A largely polar protein surface sets a binder an awkward chemical problem: any water it pushes aside has to be paid for with hydrogen bonds or close packing. The site on this target, a DUF3168 domain-containing protein from Enterobacteriaceae, mixes aromatic rings, prolines, acidic side chains and exposed backbone. Our starting point is a 69-residue minibinder that meets it with two helices.

Target: MHADFYSLITSLIDIPLYPDFVPESATLPAASYLLVSAPEERTLDDNADLQTEGWQIRISGTTRAEANTLADQLRTGLRGAKSAVYQRIVIDSRTDESRTPGLNVAAVRIDITATLRTVS

Starting binder: SRRARNHLYYVLYMAMPRRGSEERRRMYQVLIEHAIRDPERFYRLVERSGGDEERLAELLEEEYRELTR

A model of the two together, with the target as the first chain:
Amino acid sequence: MHADFYSLITSLIDIPLYPDFVPESATLPAASYLLVSAPEERTLDDNADLQTEGWQIRISGTTRAEANTLADQLRTGLRGAKSAVYQRIVIDSRTDESRTPGLNVAAVRIDITATLRTVS
Amino acid sequence: SRRARNHLYYVLYMAMPRRGSEERRRMYQVLIEHAIRDPERFYRLVERSGGDEERLAELLEEEYRELTR
């Protein structure tokens, strides 16, 4: 679950990558990943042999262009990605964020739905 | 390397003891901030754990107490 998604993201971008959020002392550019929804103990079977995970990736850059370039790189990689675990990866949205008051940091949040098949 | 450091952060986060959300977030901030500055200290903790997540969690709690003393 975390290990599989982590491995996919590290294969697509080569910047510092943190769970949950980018720490204040981190050197930019950097990104974070967070699992925001997942099936619980197979109790979320909603008429399908598929399960879904919701992920957020937040890319922080020193400039808007830098953050956008990395987000485009990630998006392109995710759309072409093949994984033994993930049957489908959908980018639900892309949002430009002002991350920290008082800091000139450009951030892009990418919301992802990753689908896993429960049948092997 | 960057990949090794990214993996270290992942492993530390996954091993941290599950406590109240505020305490866990504070612990994460302290540990990750120090791992950024001194990753070798934390590589040694992972090595000492021998791949045992519960053992690593114990070592991380001890480290957290030392760093916040």

Nothing here was measured in a lab, so structures and outcomes alike are computed predictions. Every substitution is in the binder, and each variant is compared with the baseline, the best design so far.

## Variant 1: A longer amide, fewer hydroxyls

N6Q/Y13F/Y28F is expected to weaken the complex greatly. In the baseline, binder Asn6 hydrogen-bonds to the backbone of target Ile15 and Leu17. Binder Tyr13 packs against target Pro19 and Asp20, while Tyr28 bonds to the backbone of target Pro19 and Phe21. The variant has no reliable pose, so the cause is uncertain, but glutamine may overshoot asparagine's partners.

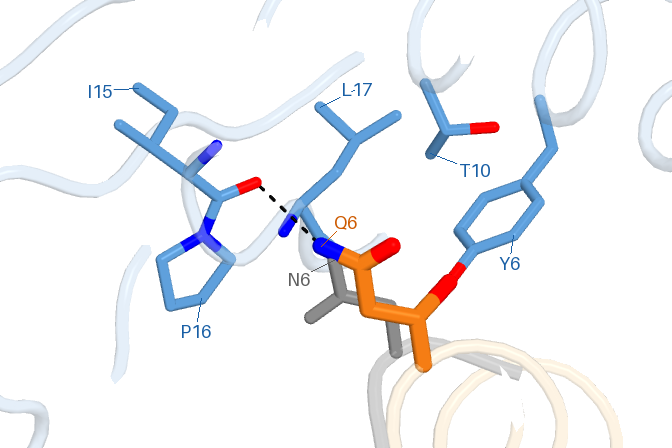
N6Q near target Ile15, Pro16 and Leu17, with the old side chain gray, the new one orange and target residues blue. Only one of the repeated predictions is pictured each time, with dashes for its possible hydrogen bonds; the discussion ignores those that don't recur across predictions.

## Variant 2: Size and charge

Were the binder to take on N6W/Y10V/E33K, the predicted result would be a large loss of binding. Binder Tyr10 normally lies against target His2, Ala3, Tyr6 and Tyr33, a spread valine probably cannot cover. Tryptophan removes the binder's Asn6 amide, and lysine reverses the charge of Glu33, which bonds to target Glu24's backbone and to Ser25.

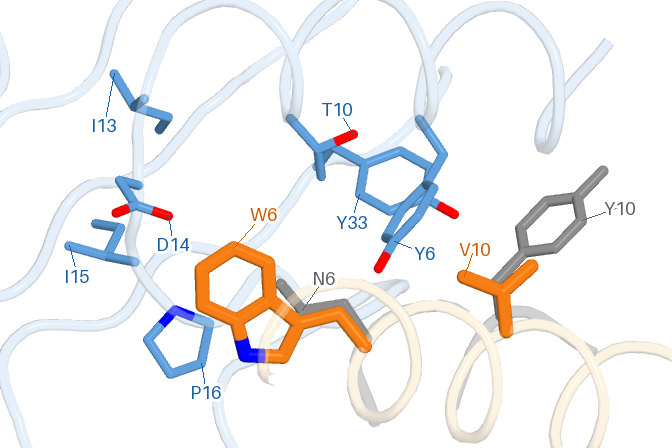
N6W/Y10V with target Tyr6, Ile15, Pro16 and Tyr33.

## Variant 3: Two hydrophobic replacements

According to the prediction, H7L/R25F makes the binder far worse at holding the target. Binder His7 bonds to target Tyr6 through its own backbone, which leucine could also do. The likelier cost is in the second helix, where Arg25 packs on target Phe21 and forms a salt bridge with Asp20. Phenylalanine has no charge to offer that acid.

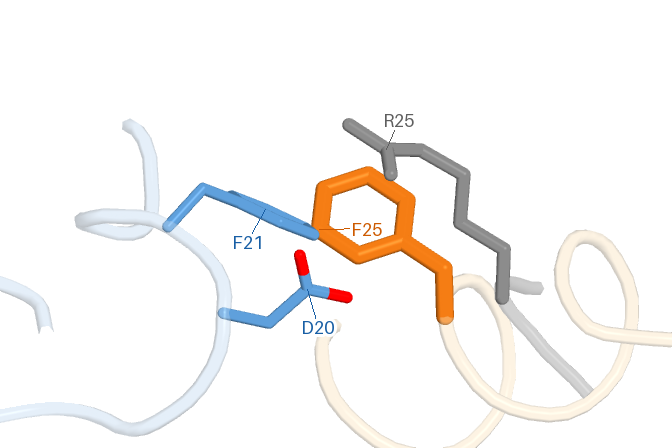
R25F laid onto the baseline pose, beside target Asp20 and Phe21.

## Variant 4: Both ends of the interface

The model says R2Y/N6Q/E33M badly weakens the interface. Binder Arg2 pairs with target Asp14 and rests on Ile15 and Pro16; tyrosine cannot make that salt bridge. Methionine lacks the binder's Glu33 carboxylate, and the Asn6 amide is again lengthened. With no trustworthy pose, we cannot divide the blame.

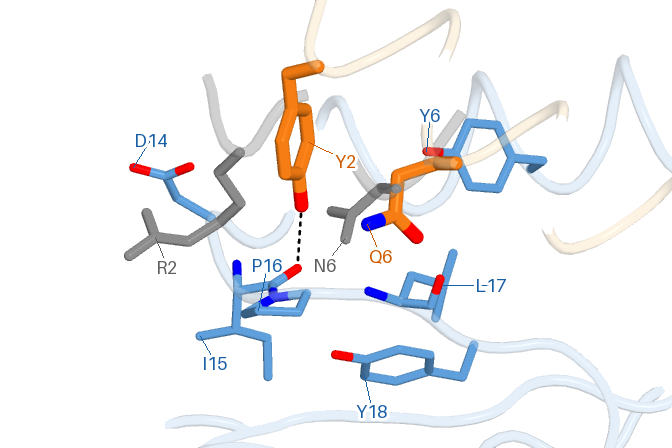
R2Y/N6Q near target Asp14, Ile15, Pro16 and Leu17.

## Variant 5: Around target Tyr18

Y9Q/R25K/I32V is expected to leave the complex much weaker. Binder Tyr9 and Ile32 both pack on target Tyr18, one from each helix. Removing a ring and shortening the isoleucine plausibly uncovers it from both sides. Lysine keeps the charge of binder Arg25 but lacks its flat guanidinium group.

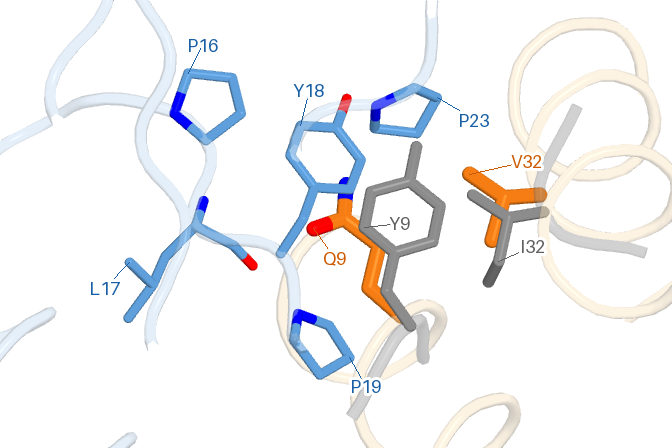
Y9Q/I32V around target Tyr18, Pro19 and Pro23.

## Variant 6: Along the first helix

With R3S/N6M/Y9V, the binder would suffer a steep predicted loss of binding. Its Arg3 only grazes target Tyr6 and Thr10, so the other substitutions are stronger suspects. Methionine cannot reproduce the hydrogen bonds of binder Asn6, and valine offers target Tyr18 far less surface than tyrosine does.

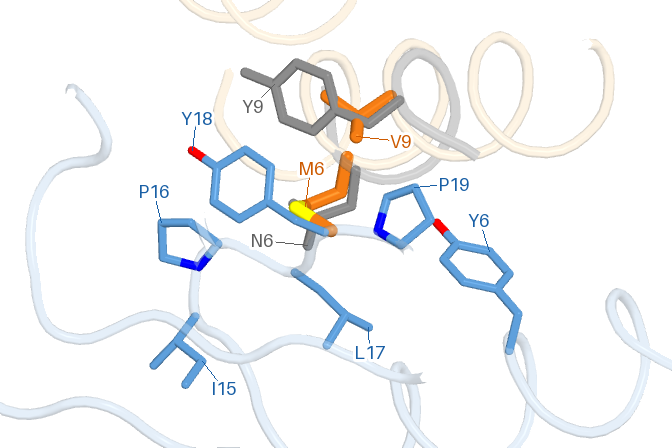
N6M/Y9V overlaid on the baseline pose, near target Ile15, Leu17 and Tyr18.

## Variant 7: Arginine, proline and phenylalanine

By the prediction, Y10R/M14P/Y28F leaves the binder much poorer at holding the target. Binder Tyr10 and Met14 both touch target His2. Arginine replaces the ring with a flexible, charged chain, while proline, lacking a backbone NH, may distort the first helix. The effect of removing binder Tyr28's hydroxyl cannot be separated from these.

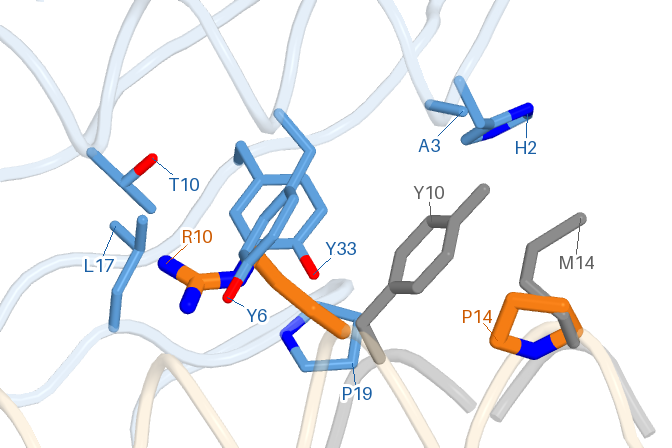
Y10R/M14P placed on the baseline pose, with target His2, Ala3, Tyr6 and Tyr33.

## Variant 8: Leucines and a shorter acid

The model has H7L/E33D/I36L weakening the interface severely. Aspartate may fall short of the target Glu24 and Ser25 contacts that binder Glu33 reaches. Leucine branches differently from binder Ile36, which packs on target Tyr18 and Pro23. Still, the old contacts do not readily explain so large a drop, even with His7 also replaced.

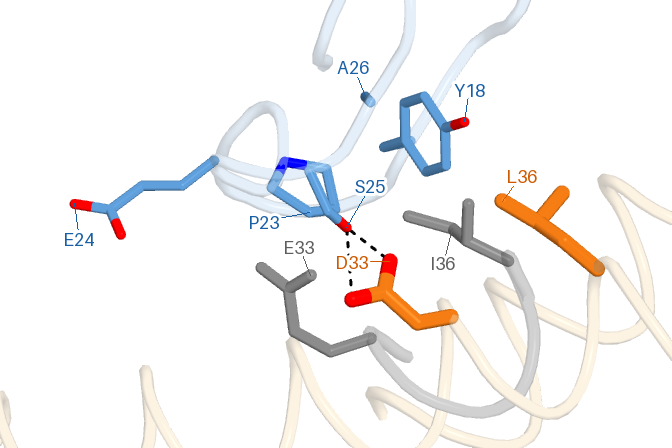
E33D/I36L beside target Tyr18, Pro23, Glu24 and Ser25.

## Variant 9: Rearranging the rings

N6F/Y10L/Y28N should weaken the complex sharply, going by the prediction. None of the new side chains settles into a dependable position. Phenylalanine cannot bond to the target backbone as binder Asn6 does, and leucine loses Tyr10's bond to the backbone of target Ala3. Asparagine at binder position 28 probably leaves target Pro19 and Phe21 poorly covered.

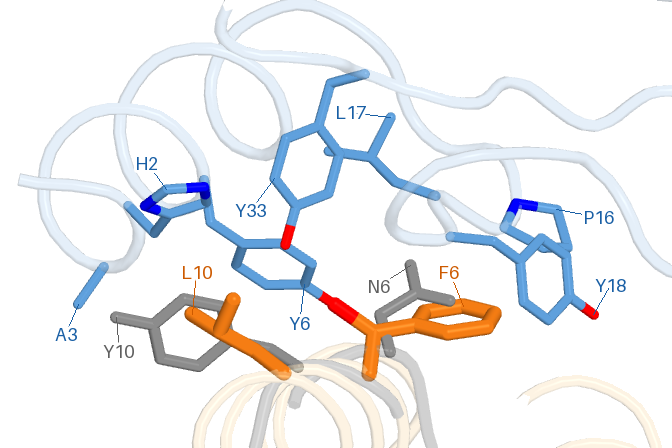
N6F/Y10L near target His2, Ala3, Pro16 and Leu17.

## Variant 10: Shifting the charges

If the binder took on R3Y/R25K/Q29E, a major loss of binding is the forecast. Binder Arg25 and Gln29 both lie against target Phe21, near acidic Asp20 and Glu24. Glutamate adds negative charge there, and lysine may pair less well than arginine. Tyrosine in place of the peripheral binder Arg3 removes a positive charge too.

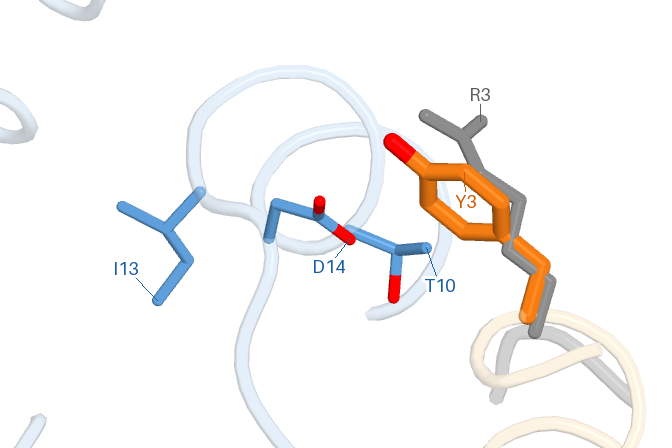
R3Y near target Thr10, Ile13 and Asp14.

## Variant 11: Smaller polar side chains

The prediction finds that N6S/Y10Q/I36L makes the binder far less able to hold the target. Serine can hydrogen-bond, but it is shorter than binder Asn6 and lacks the amide's paired donor and acceptor. Glutamine gives up the ring that faces target His2, and leucine reshapes the contact with target Tyr18. Polarity alone seems insufficient.

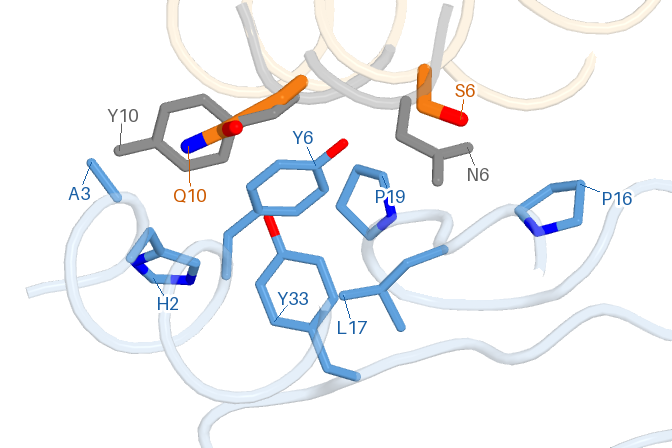
N6S/Y10Q with target His2, Tyr6, Pro16 and Leu17.

## Variant 12: An amide and two aromatics

The model says R2Q/Y13W/Y28F strengthens the interface. Binder Trp13 packs on target Pro19 and Asp20 as tyrosine did, and its larger ring may cover them better. Binder Phe28 still lies on target Pro19 and Phe21, though without the backbone hydrogen bonds. Gln2 gives up target Asp14 but stays against Ile15 and Pro16.

No substitution can claim sole credit, but those lost polar contacts appear dispensable here, and Y28F alone is unlikely to explain variants 1 and 7. All three substitutions enter the baseline.

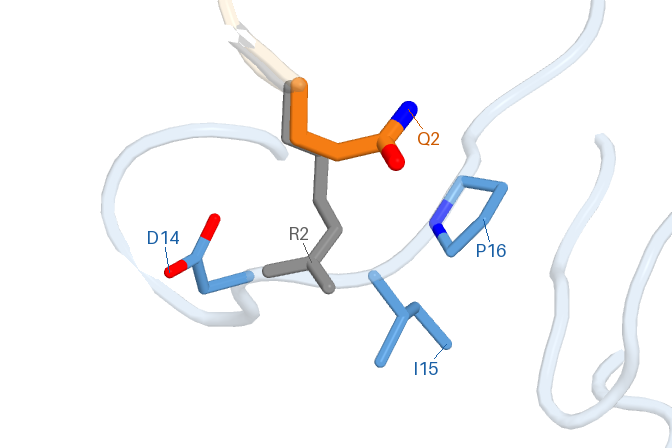
R2Q beside target Asp14, Ile15 and Pro16.

## Variant 13: Two aspartates

Y10D/F28D is expected to weaken the complex drastically. Binder Tyr10 now packs on target His2, Ala3 and Tyr6, and Phe28 on target Pro19 and Phe21. Short carboxylates would forfeit much of that packing, and they are costly to strip of water.

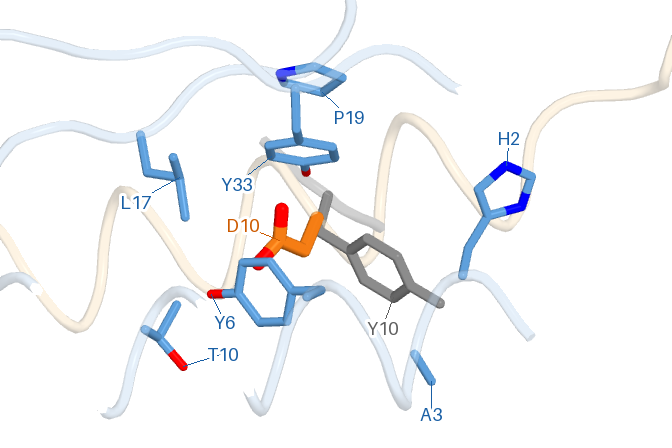
Y10D superimposed on the baseline pose, near target His2, Ala3 and Tyr6.

## Variant 14: Histidine, glycine and asparagine

Were the binder to adopt Y10H/P17G/I36N, the predicted result would be improved binding. Binder His10 loses the bond to target Ala3's backbone, but keeps a ring against His2 and hydrogen-bonds to Tyr33. Binder Asn36 trades packing on target Tyr18 and Pro23 for a hydrogen bond to Tyr18. Loop position 17 makes no lasting target contact with either residue.

The interface shifts elsewhere too. Binder Asn6 gains a bond to target Thr10 while its backbone loses one to Tyr6, and Phe28 reaches target Tyr18. Binder Gln29 leaves target Phe21, and Glu33 lets go of target Glu24. Well-placed polar groups may explain the gain, though none is tested alone. This becomes the baseline.

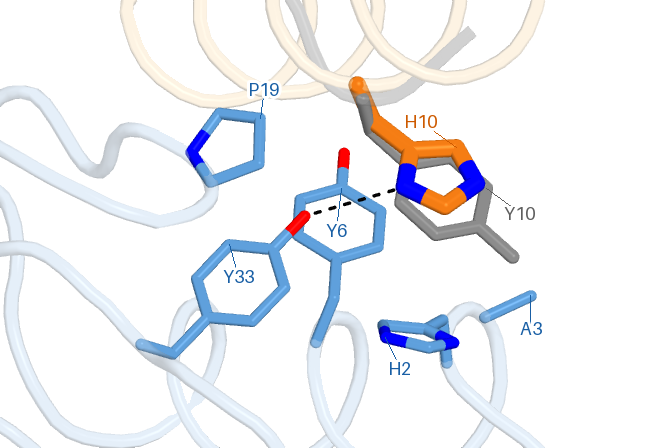
Y10H among target His2, Ala3, Tyr6 and Tyr33.

## Variant 15: Two arginines

According to the prediction, Q2R/H7R makes the binder better at holding the target. Restored Arg2 recovers the salt bridge with target Asp14 while keeping the packing on Ile15 and Pro16. Binder Arg7 lies against target Tyr6, which histidine by now only brushes. Either could supply the gain, and variant 12 may have improved despite losing Arg2. Both are carried forward.

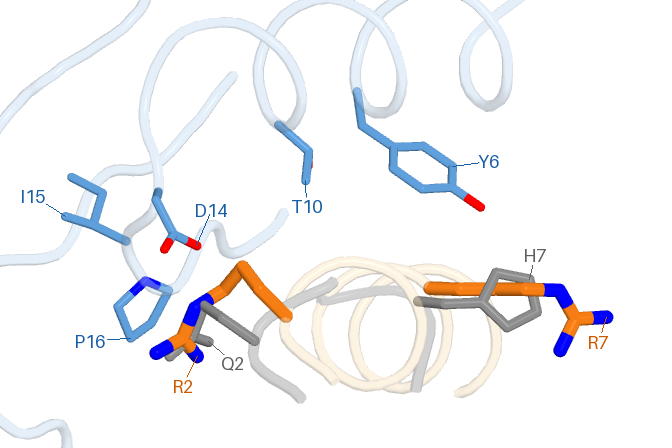
Q2R/H7R beside target Tyr6, Asp14, Ile15 and Pro16.

## Variant 16: Lysine, valine and leucine

The model indicates that R2K/N6V/R25L greatly weakens the interface. Lysine could still pair with target Asp14, but leucine cannot replace binder Arg25's salt bridge to target Asp20. Valine also removes the amide linking binder Asn6 to target Thr10, Ile15 and Leu17. Those two losses are the likelier causes.

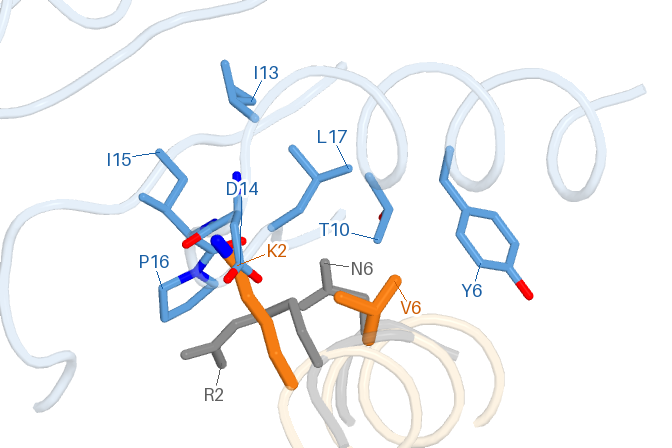
R2K/N6V laid onto the baseline pose, near target Thr10, Asp14, Ile15 and Leu17.

## Variant 17: One ring in, two out

R7F/Y9N/F28S is expected to yield a far weaker complex. Binder Tyr9 covers target Tyr18, and Phe28 spans target Pro19, Phe21 and Pro23. Small polar replacements probably hollow out this patch. Whether phenylalanine could stand in for binder Arg7 against target Tyr6 stays unknown, since no convincing pose emerges.

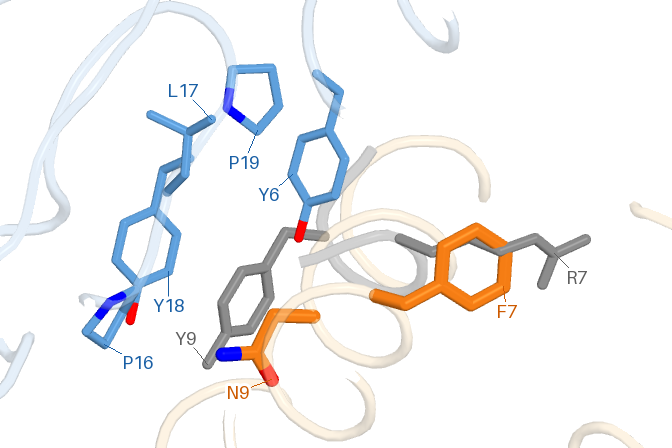
R7F/Y9N with target Tyr6, Tyr18 and Pro19.

## Variant 18: Two rings on the first helix

Given N6H/M14F, the binder would face a large predicted loss of binding. Its Met14 no longer touches the target consistently, which points toward Asn6. Histidine can donate and accept hydrogen bonds, but its ring may not fit the geometry of the target backbone. A clash from the new phenylalanine remains possible.

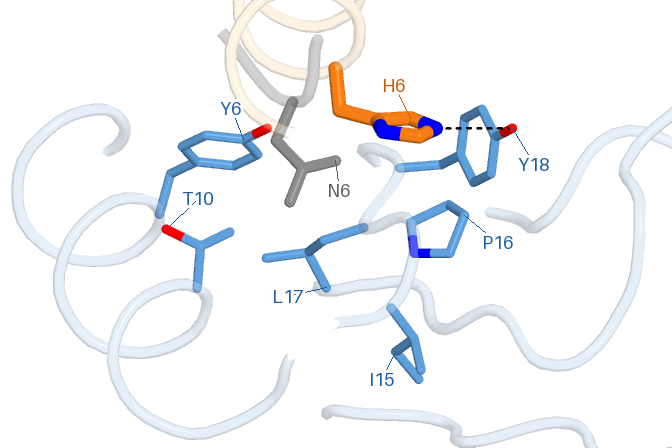
N6H near target Thr10, Ile15, Pro16 and Leu17.

## What this target wants

The best design is variant 15, which carries H7R/Y10H/Y13W/P17G/Y28F/I36N relative to the start. Its interface is confidently modelled, and it is predicted to bind far better.

Final binder: SRRARNRLYHVLWMAMGRRGSEERRRMFQVLIEHANRDPERFYRLVERSGGDEERLAELLEEEYRELTR

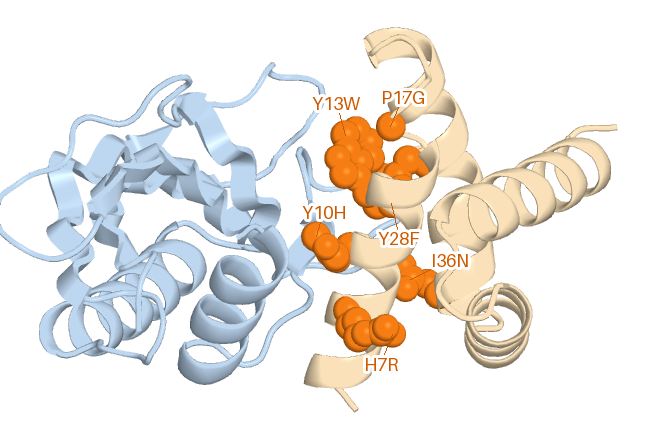
The final complex, with the target pale blue, the binder pale orange and side chains that differ from the start as orange spheres.

The predictions favor asparagine at binder position 6, bonding to the backbone of target Ile15 and Leu17. Every variant replacing it fares far worse, although each carries other substitutions. The same pattern and caveat apply to binder Arg25, which pairs with target Asp20.

They also favor broad packing across the target stretch from Tyr18 to Pro23, supplied by binder Tyr9, Trp13, Phe28 and Ile32. Position 28 appears to need its ring more than a hydroxyl. At binder position 10, the preference is for a ring with a polar group, with histidine reaching target Tyr33 in the best design.

Around this core, the favored design places Arg2 against target Asp14, Arg7 on target Tyr6 and Asn36 in a hydrogen bond with target Tyr18. Binder Gln29 and Glu33 meet the target loop from Pro23 to Ser25.

The predictions argue against swapping the packing rings for small or charged side chains, putting proline in the first helix, or assuming that a chemically similar residue can take over from binder Asn6 or Arg25.